User: The target is a bacterial short chain dehydrogenase, and the binder is a nanobody, numbered sequentially along its chain.

Target sequence: MKLKDKVAVITGSSKGIGAGIAKEYAKEGAKVVVNYASSKESADRVVAEITRNGGTAIAVQADISKIADIKRLFEEVNKAYGKLDILVNNASVWRYEMLAD

Starting nanobody: QVQLVESGGGVVQAGGSLRLSCAASGSIDNILIMAWYRQAPGNVRRLVAAIIIFSSNTNYEDSVRGRFTISRDNAENTVSLQMNSLKPEDTAIYYCNVIELRGGLIRPADSWGQGTQVTVSS

The predicted pose of the binder on its target:
Amino acid sequence: MKLKDKVAVITGSSKGIGAGIAKEYAKEGAKVVVNYASSKESADRVVAEITRNGGTAIAVQADISKIADIKRLFEEVNKAYGKLDILVNNASVWRYEMLAD
Amino acid sequence: QVQLVESGGGVVQAGGSLRLSCAASGSIDNILIMAWYRQAPGNVRRLVAAIIIFSSNTNYEDSVRGRFTISRDNAENTVSLQMNSLKPEDTAIYYCNVIELRGGLIRPADSWGQGTQVTVSS
């Protein structure tokens, strides 16, 4: 598993491309945070699919256009997983992880 | 936009220490993460250490964990990298950058500073 024990936040991952990334990262061993702004039911379905397949995920509500929500999101990730290695957003991928290439 | 100025580099013997500083200015209210990168000759720029401003959670590239410490000064928009037990393989240009909320999106700053050279002799 290429991402074993890595902690990843994927913004806007209750549906669409973000949900696909969340599921693939969990399949590769990552502990995943599924972020949603308003669609809790959709986020819960993504988490359920991940956990049904043996992965680890939680859903966290945050409107990422608001700085206070992002602060709370980062605090929730720290509470759940103790670190953050990978941040994926709809516009770009940014990673803490220090992989070669 | 955010402007970044690195300082504190120099020439040091193996086993020595340096403290780098990064000053952020301009549109700084929405900085989420501040980070140090380094680029050795002939290589790509790679992440060395990062700190999440609001939670103070830190992360480090494995080869520097335990030797380097990233920290921030809340009264100044400054992040430091304390580098102890330096090795020749730490020789590189060190850059800082930030991840910010801009235009409703989480993204890195558009431009880099000049960087600061660290040279570790054996």

All structures and binding effects discussed here are computed, not measured.

What does L101I + P108H do in the first round?

Advisor: Computed binding drops sharply. The binder's L101, in CDR3, lies against target S65, K66, I67 and I70, while P108 has no lasting contact. The variant cannot be placed reliably on the target. Earlier branching at 101 or a looser loop without proline could be responsible.

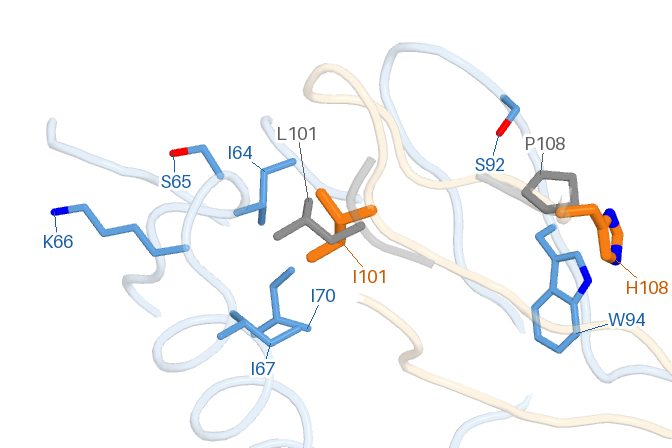
L101I + P108H is laid onto the earlier pose near target I67, I70 and W94, with old side chains gray, new ones orange and target residues blue. Only one of the repeated predictions is pictured each time, with dashes for its possible hydrogen bonds; the description keeps to bonds found in a majority of the models.

User: What about L32R + L101F?

Advisor: This pair also sends computed binding far down, with no dependable pose. Both binder leucines, L32 in CDR1 and L101, touch the target's helical I67 and I70. That greasy patch may suit neither a charged arginine nor a bulky ring, though their effects cannot be separated.

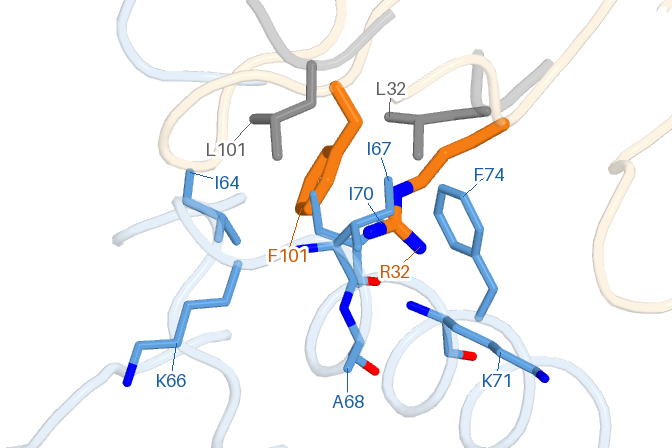
L32R + L101F is overlaid on the earlier pose beside target I67, I70 and F74.

User: And L32I + I53V?

Advisor: Computed binding goes up, and this becomes the running best. The binder's I32 keeps target I67 and I70 and also reaches F74, while CDR2 position 53 makes no consistent contact before or after. Fuller hydrophobic packing at 32 is a plausible cause, but neither mutation is tested alone.

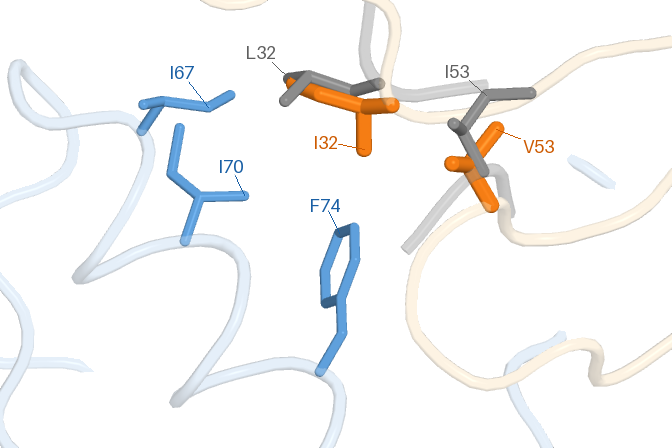
L32I + I53V is shown with target I67, I70 and F74.

User: How does N30I + I51V fare on that design?

Advisor: It brings a large fall in computed binding. The binder's N30 in CDR1 only grazes target I67, and I51 in CDR2 only grazes Y96. The variant has no trustworthy pose, and such faint contacts do not explain the loss.

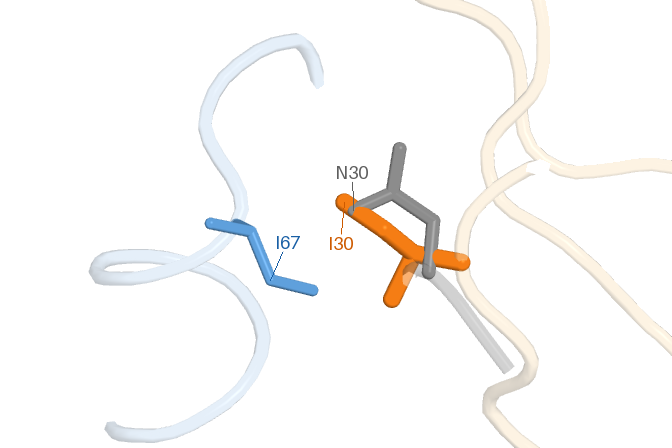
N30I is shown next to target I67.

User: What happens with I32A + I99F?

Advisor: Computed binding falls far below the running best. The binder's I32 covers target I67, I70 and F74, and I99 in CDR3 rests on W94. No convincing pose emerges for the variant. Alanine may leave a gap against the helix, phenylalanine may crowd the tryptophan, or both.

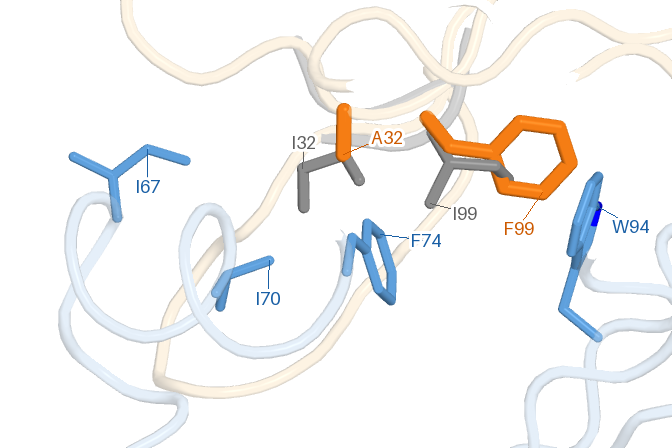
I32A + I99F is placed on the earlier pose with target I67, I70, F74 and W94.

User: What does S56D do?

Advisor: Computed binding stays about level, so the mutation is not kept. Neither serine nor aspartate at this CDR2 position holds on to the target. The binder's N59 picks up a contact with target M98, without evident benefit.

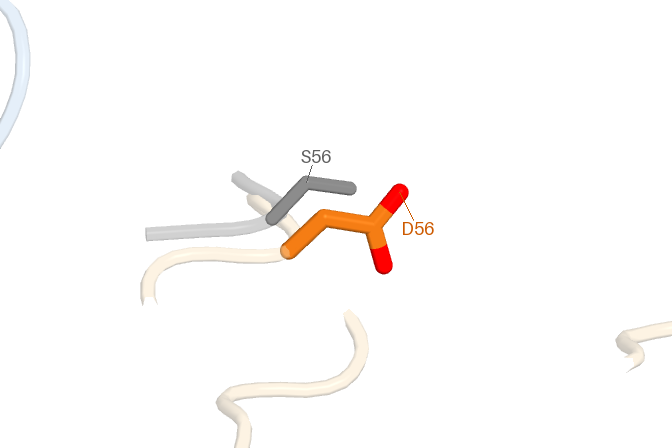
S56D is shown, with no target residue close enough to draw.

User: And L101V?

Advisor: Computed binding goes down. The binder's valine still meets target S65 and I70 but loses K66 and I67, and a new contact from binder I106 to target I64 does not compensate. Leucine's extra carbon probably provides the reach to cover the start of the helix.

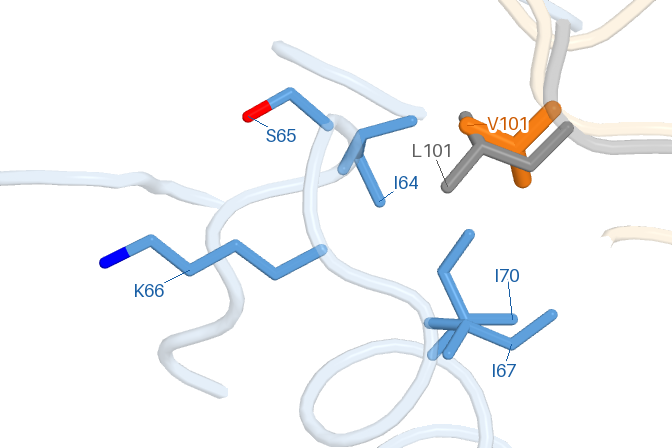
L101V is shown among target I64, S65, K66, I67 and I70.

User: What comes of I33L + I106A?

Advisor: A steep drop in computed binding follows, and the pose becomes uncertain. The binder's I33 in CDR1 sits against target Y96. I106 in CDR3 touches target I70 and makes a backbone hydrogen bond to N89. Alanine could in principle keep that bond, so lost side-chain packing or the altered shape at 33 seems the likelier cause.

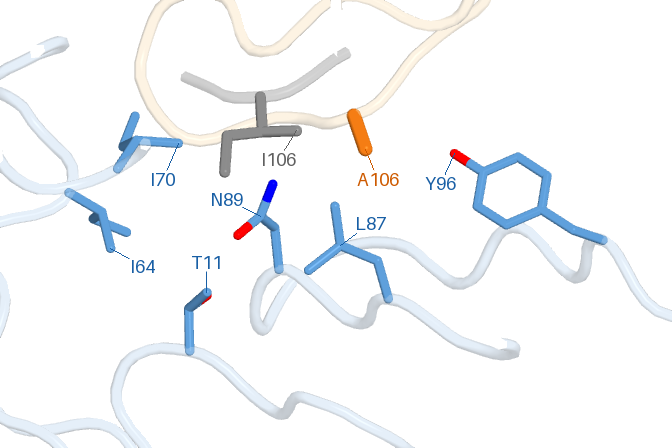
I106A is shown with target residues including I64, I70, L87 and N89.

User: How about S55T?

Advisor: Computed binding rises sharply, making this the running best, with L32I + I53V carried along. The binder's S55 in CDR2 has no stable contact, whereas threonine settles against F74, E75 and N78 on the target helix. Its added methyl group probably supplies packing, while the retained hydroxyl suits a partly polar spot.

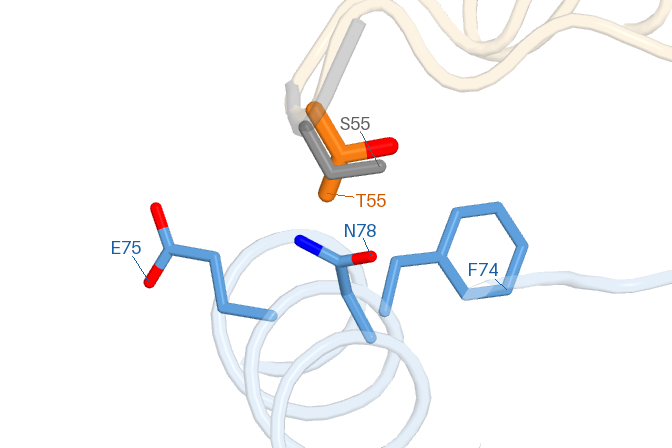
S55T is shown against target F74, E75 and N78.

User: What does N59G + I106R give?

Advisor: It gives much lower computed binding and no reliable pose. The binder's N59 in CDR2 hydrogen-bonds to target D85 and the L84 backbone, and touches M98. I106 lies against target I64 and I70, with its backbone bonded to N89. Glycine removes the bonding side chain and arginine brings charge to a hydrophobic site, so either could matter.

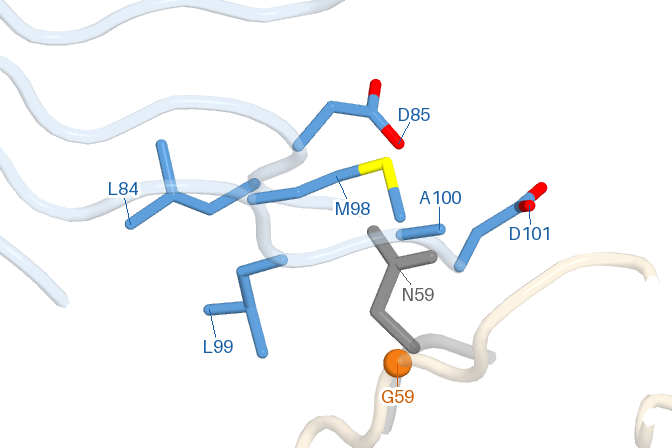
N59G is shown near target L84, D85 and M98.

User: And I33T + F54I?

Advisor: Computed binding is far lower. Binder position 33 leaves target F74 and Y96 for L99. In CDR2, F54 spans target I67, I70 and K71, but isoleucine meets only K71 and E75. Both positions give up hydrophobic partners, which probably accounts for the decline, in unknown shares.

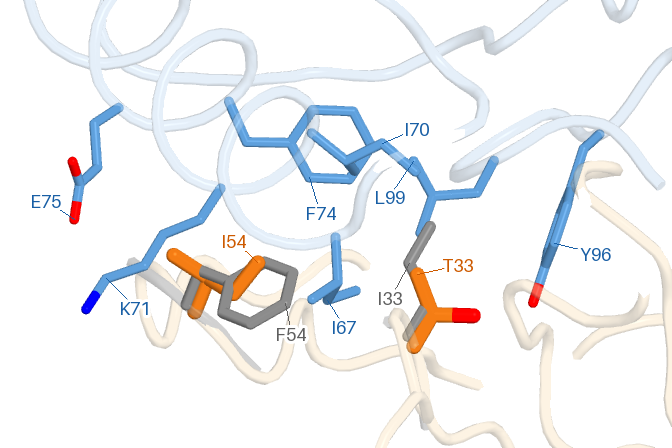
I33T + F54I is shown with target I67, I70, K71, F74, E75, Y96 and L99.

User: What is the effect of I32T + I52V?

Advisor: The pair lowers computed binding. The binder's T32 keeps target I70 but loses I67 and F74, and V52 in CDR2 keeps F74 but loses L84. New contacts from binder I99 to target Y96 and from binder R107 to target W94 do not make up the difference. The smaller side chains appear to cover the hydrophobic surface less well.

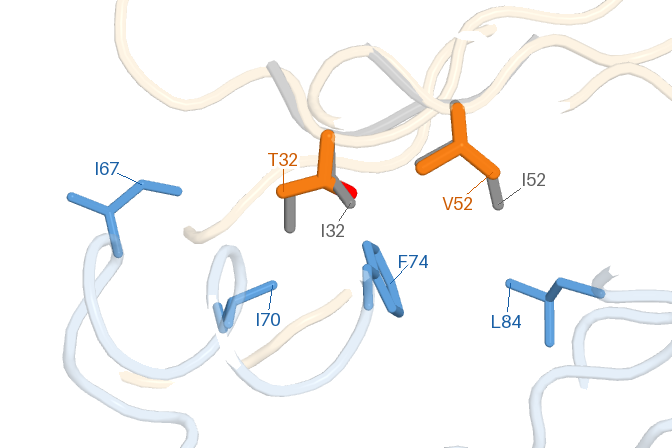
I32T + I52V is shown with target I67, I70, F74 and L84.

User: What about I33K?

Advisor: Down goes computed binding, by a wide margin. The binder's lysine trades target F74 and Y96 for L99, and the disturbance spreads: binder L47 loses target M98, I52 loses L84, and N59 loses its hydrogen bond to D85. Binder N57 and N59 gain contacts with target K83 and L99, respectively. A charge seems to fit poorly beside those aromatic rings, shifting the surrounding interface.

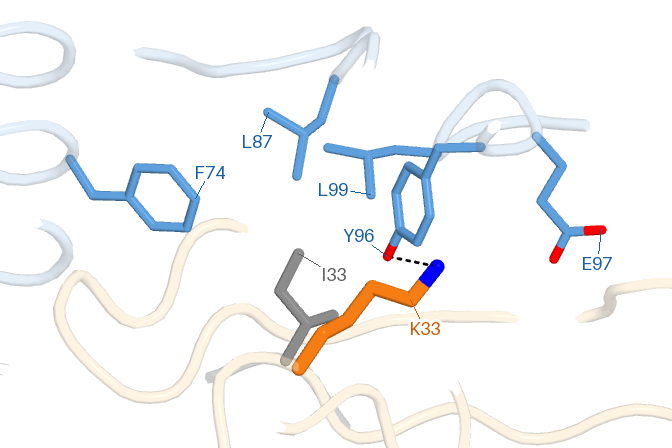
I33K is shown near target F74, Y96 and L99.

User: Does A109S change anything?

Advisor: Computed binding hardly moves, and the running best stands. This binder CDR3 position has no persistent target contact as alanine or serine, so the added hydroxyl apparently finds no partner there.

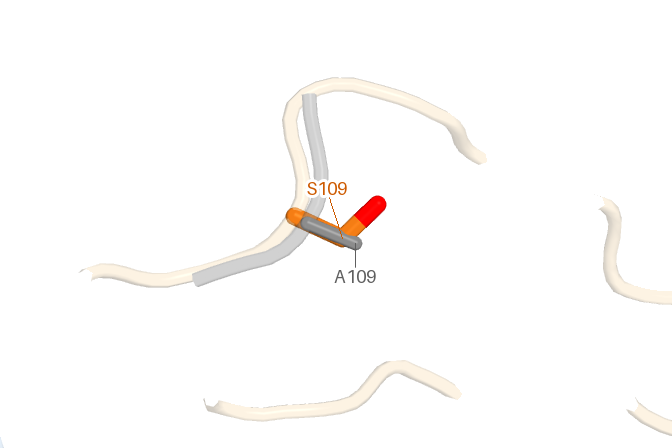
A109S is shown, with no target residue within drawing range.

User: And F54G?

Advisor: Computed binding plunges, and the variant finds no credible pose. The binder's F54 ring lies across target I67, I70 and K71, and glycine removes it entirely. This lone mutation shows that the position matters in the predictions, probably through packing, although glycine may also loosen CDR2.

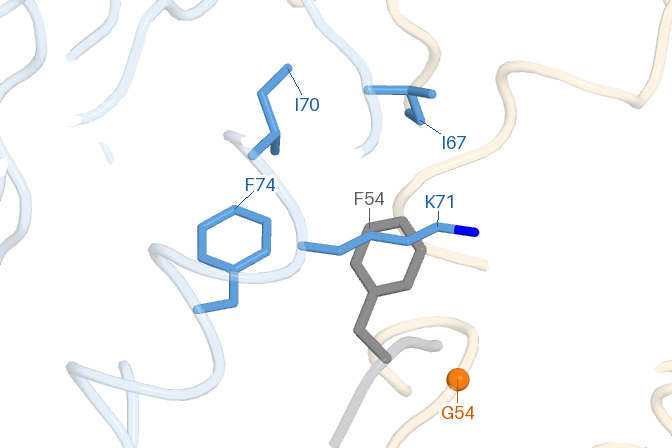
F54G is shown beside target I67, I70, K71 and F74.

User: What does S56D do now that T55 is next to it?

Advisor: Again computed binding is essentially unchanged, and serine stays. Binder position 56 still makes no regular target contact with either side chain, which may be why the negative charge is tolerated.

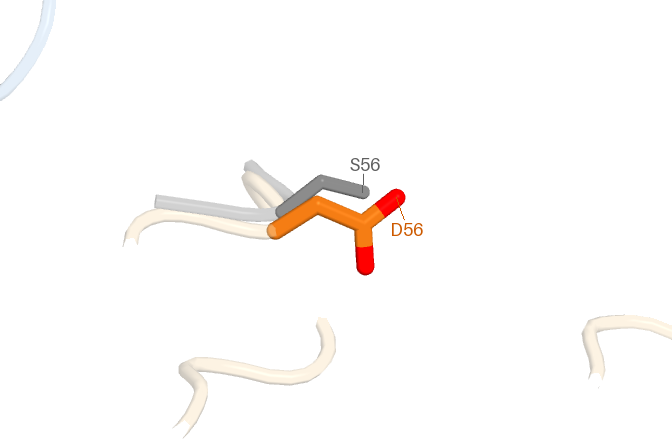
S56D is shown without target residues, as none lies close enough.

User: How does N59K fare?

Advisor: Computed binding holds roughly steady, so asparagine remains. The binder's lysine gives up the hydrogen bond to the target L84 backbone and the M98 contact, but forms salt bridges with D85 and D101 and touches L99. It also comes near the target's positively charged K6. The gains and costs may simply cancel.

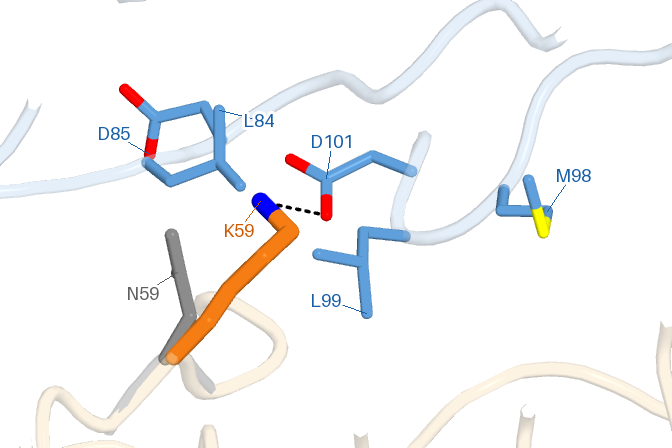
N59K is shown with target L84, D85, M98, L99 and D101.

User: And I52W + F54V?

Advisor: This round takes computed binding a long way down. The binder's W52 keeps target F74 and L84 and adds Y96, but V54 loses I67 and I70, meeting only K71 and E75. That echoes the variant with isoleucine at 54 and points to the missing ring, though crowding by tryptophan cannot be excluded.

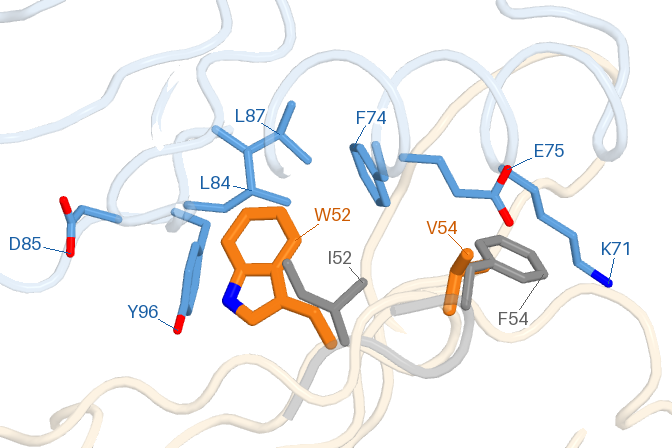
I52W + F54V is shown with target residues including K71, F74, E75, L84 and Y96.

User: Which design comes out best overall?

Advisor: The one carrying L32I + I53V + S55T. Its computed binding is far above the starting nanobody's, and its interface is predicted with moderate confidence.

Final sequence: QVQLVESGGGVVQAGGSLRLSCAASGSIDNIIIMAWYRQAPGNVRRLVAAIIVFTSNTNYEDSVRGRFTISRDNAENTVSLQMNSLKPEDTAIYYCNVIELRGGLIRPADSWGQGTQVTVSS

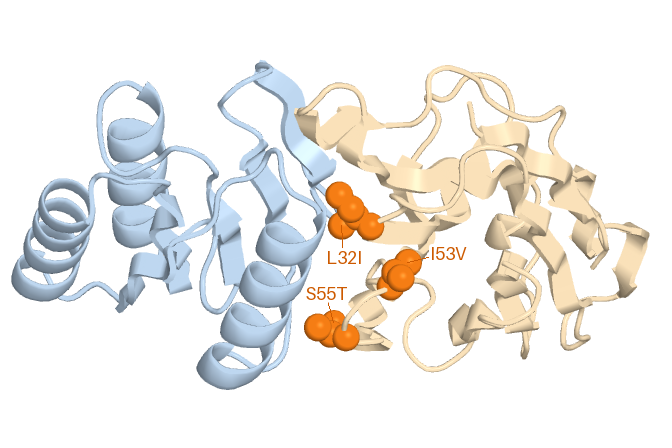
The whole final complex shows the target in pale blue, the binder in pale orange and the side chains changed by L32I + I53V + S55T as orange spheres.

User: What does this target want from a binder?

Advisor: The predictions favor close hydrophobic coverage of the target helix bearing I67, I70, K71 and F74. On the binder, that means isoleucine at 32, a phenylalanine ring at 54 and leucine's reach at 101. Threonine at 55 extends the coverage to target E75 and N78, and is the clearest gain from a single mutation.

Binder I33 suits target F74 and Y96, I52 spans F74 and L84, I99 meets W94, and I106 covers I64 and I70 while its backbone bonds to N89. The evidence for 52, 99 and 106 comes only from paired mutations.

At the polar edge, binder N57 hydrogen-bonds to target N78, and binder R46 forms a salt bridge with target D101. Binder position 59 does about equally well with asparagine or lysine, both able to engage target D85. The small changes tried at binder 56 and 109 make little difference.

The predictions argue against shrinking binder 54 or 101 and against putting a charge at 33. Less directly, they discourage small or polar side chains at 32, arginine at 32 or 106, and adding bulky rings at 52, 99 or 101.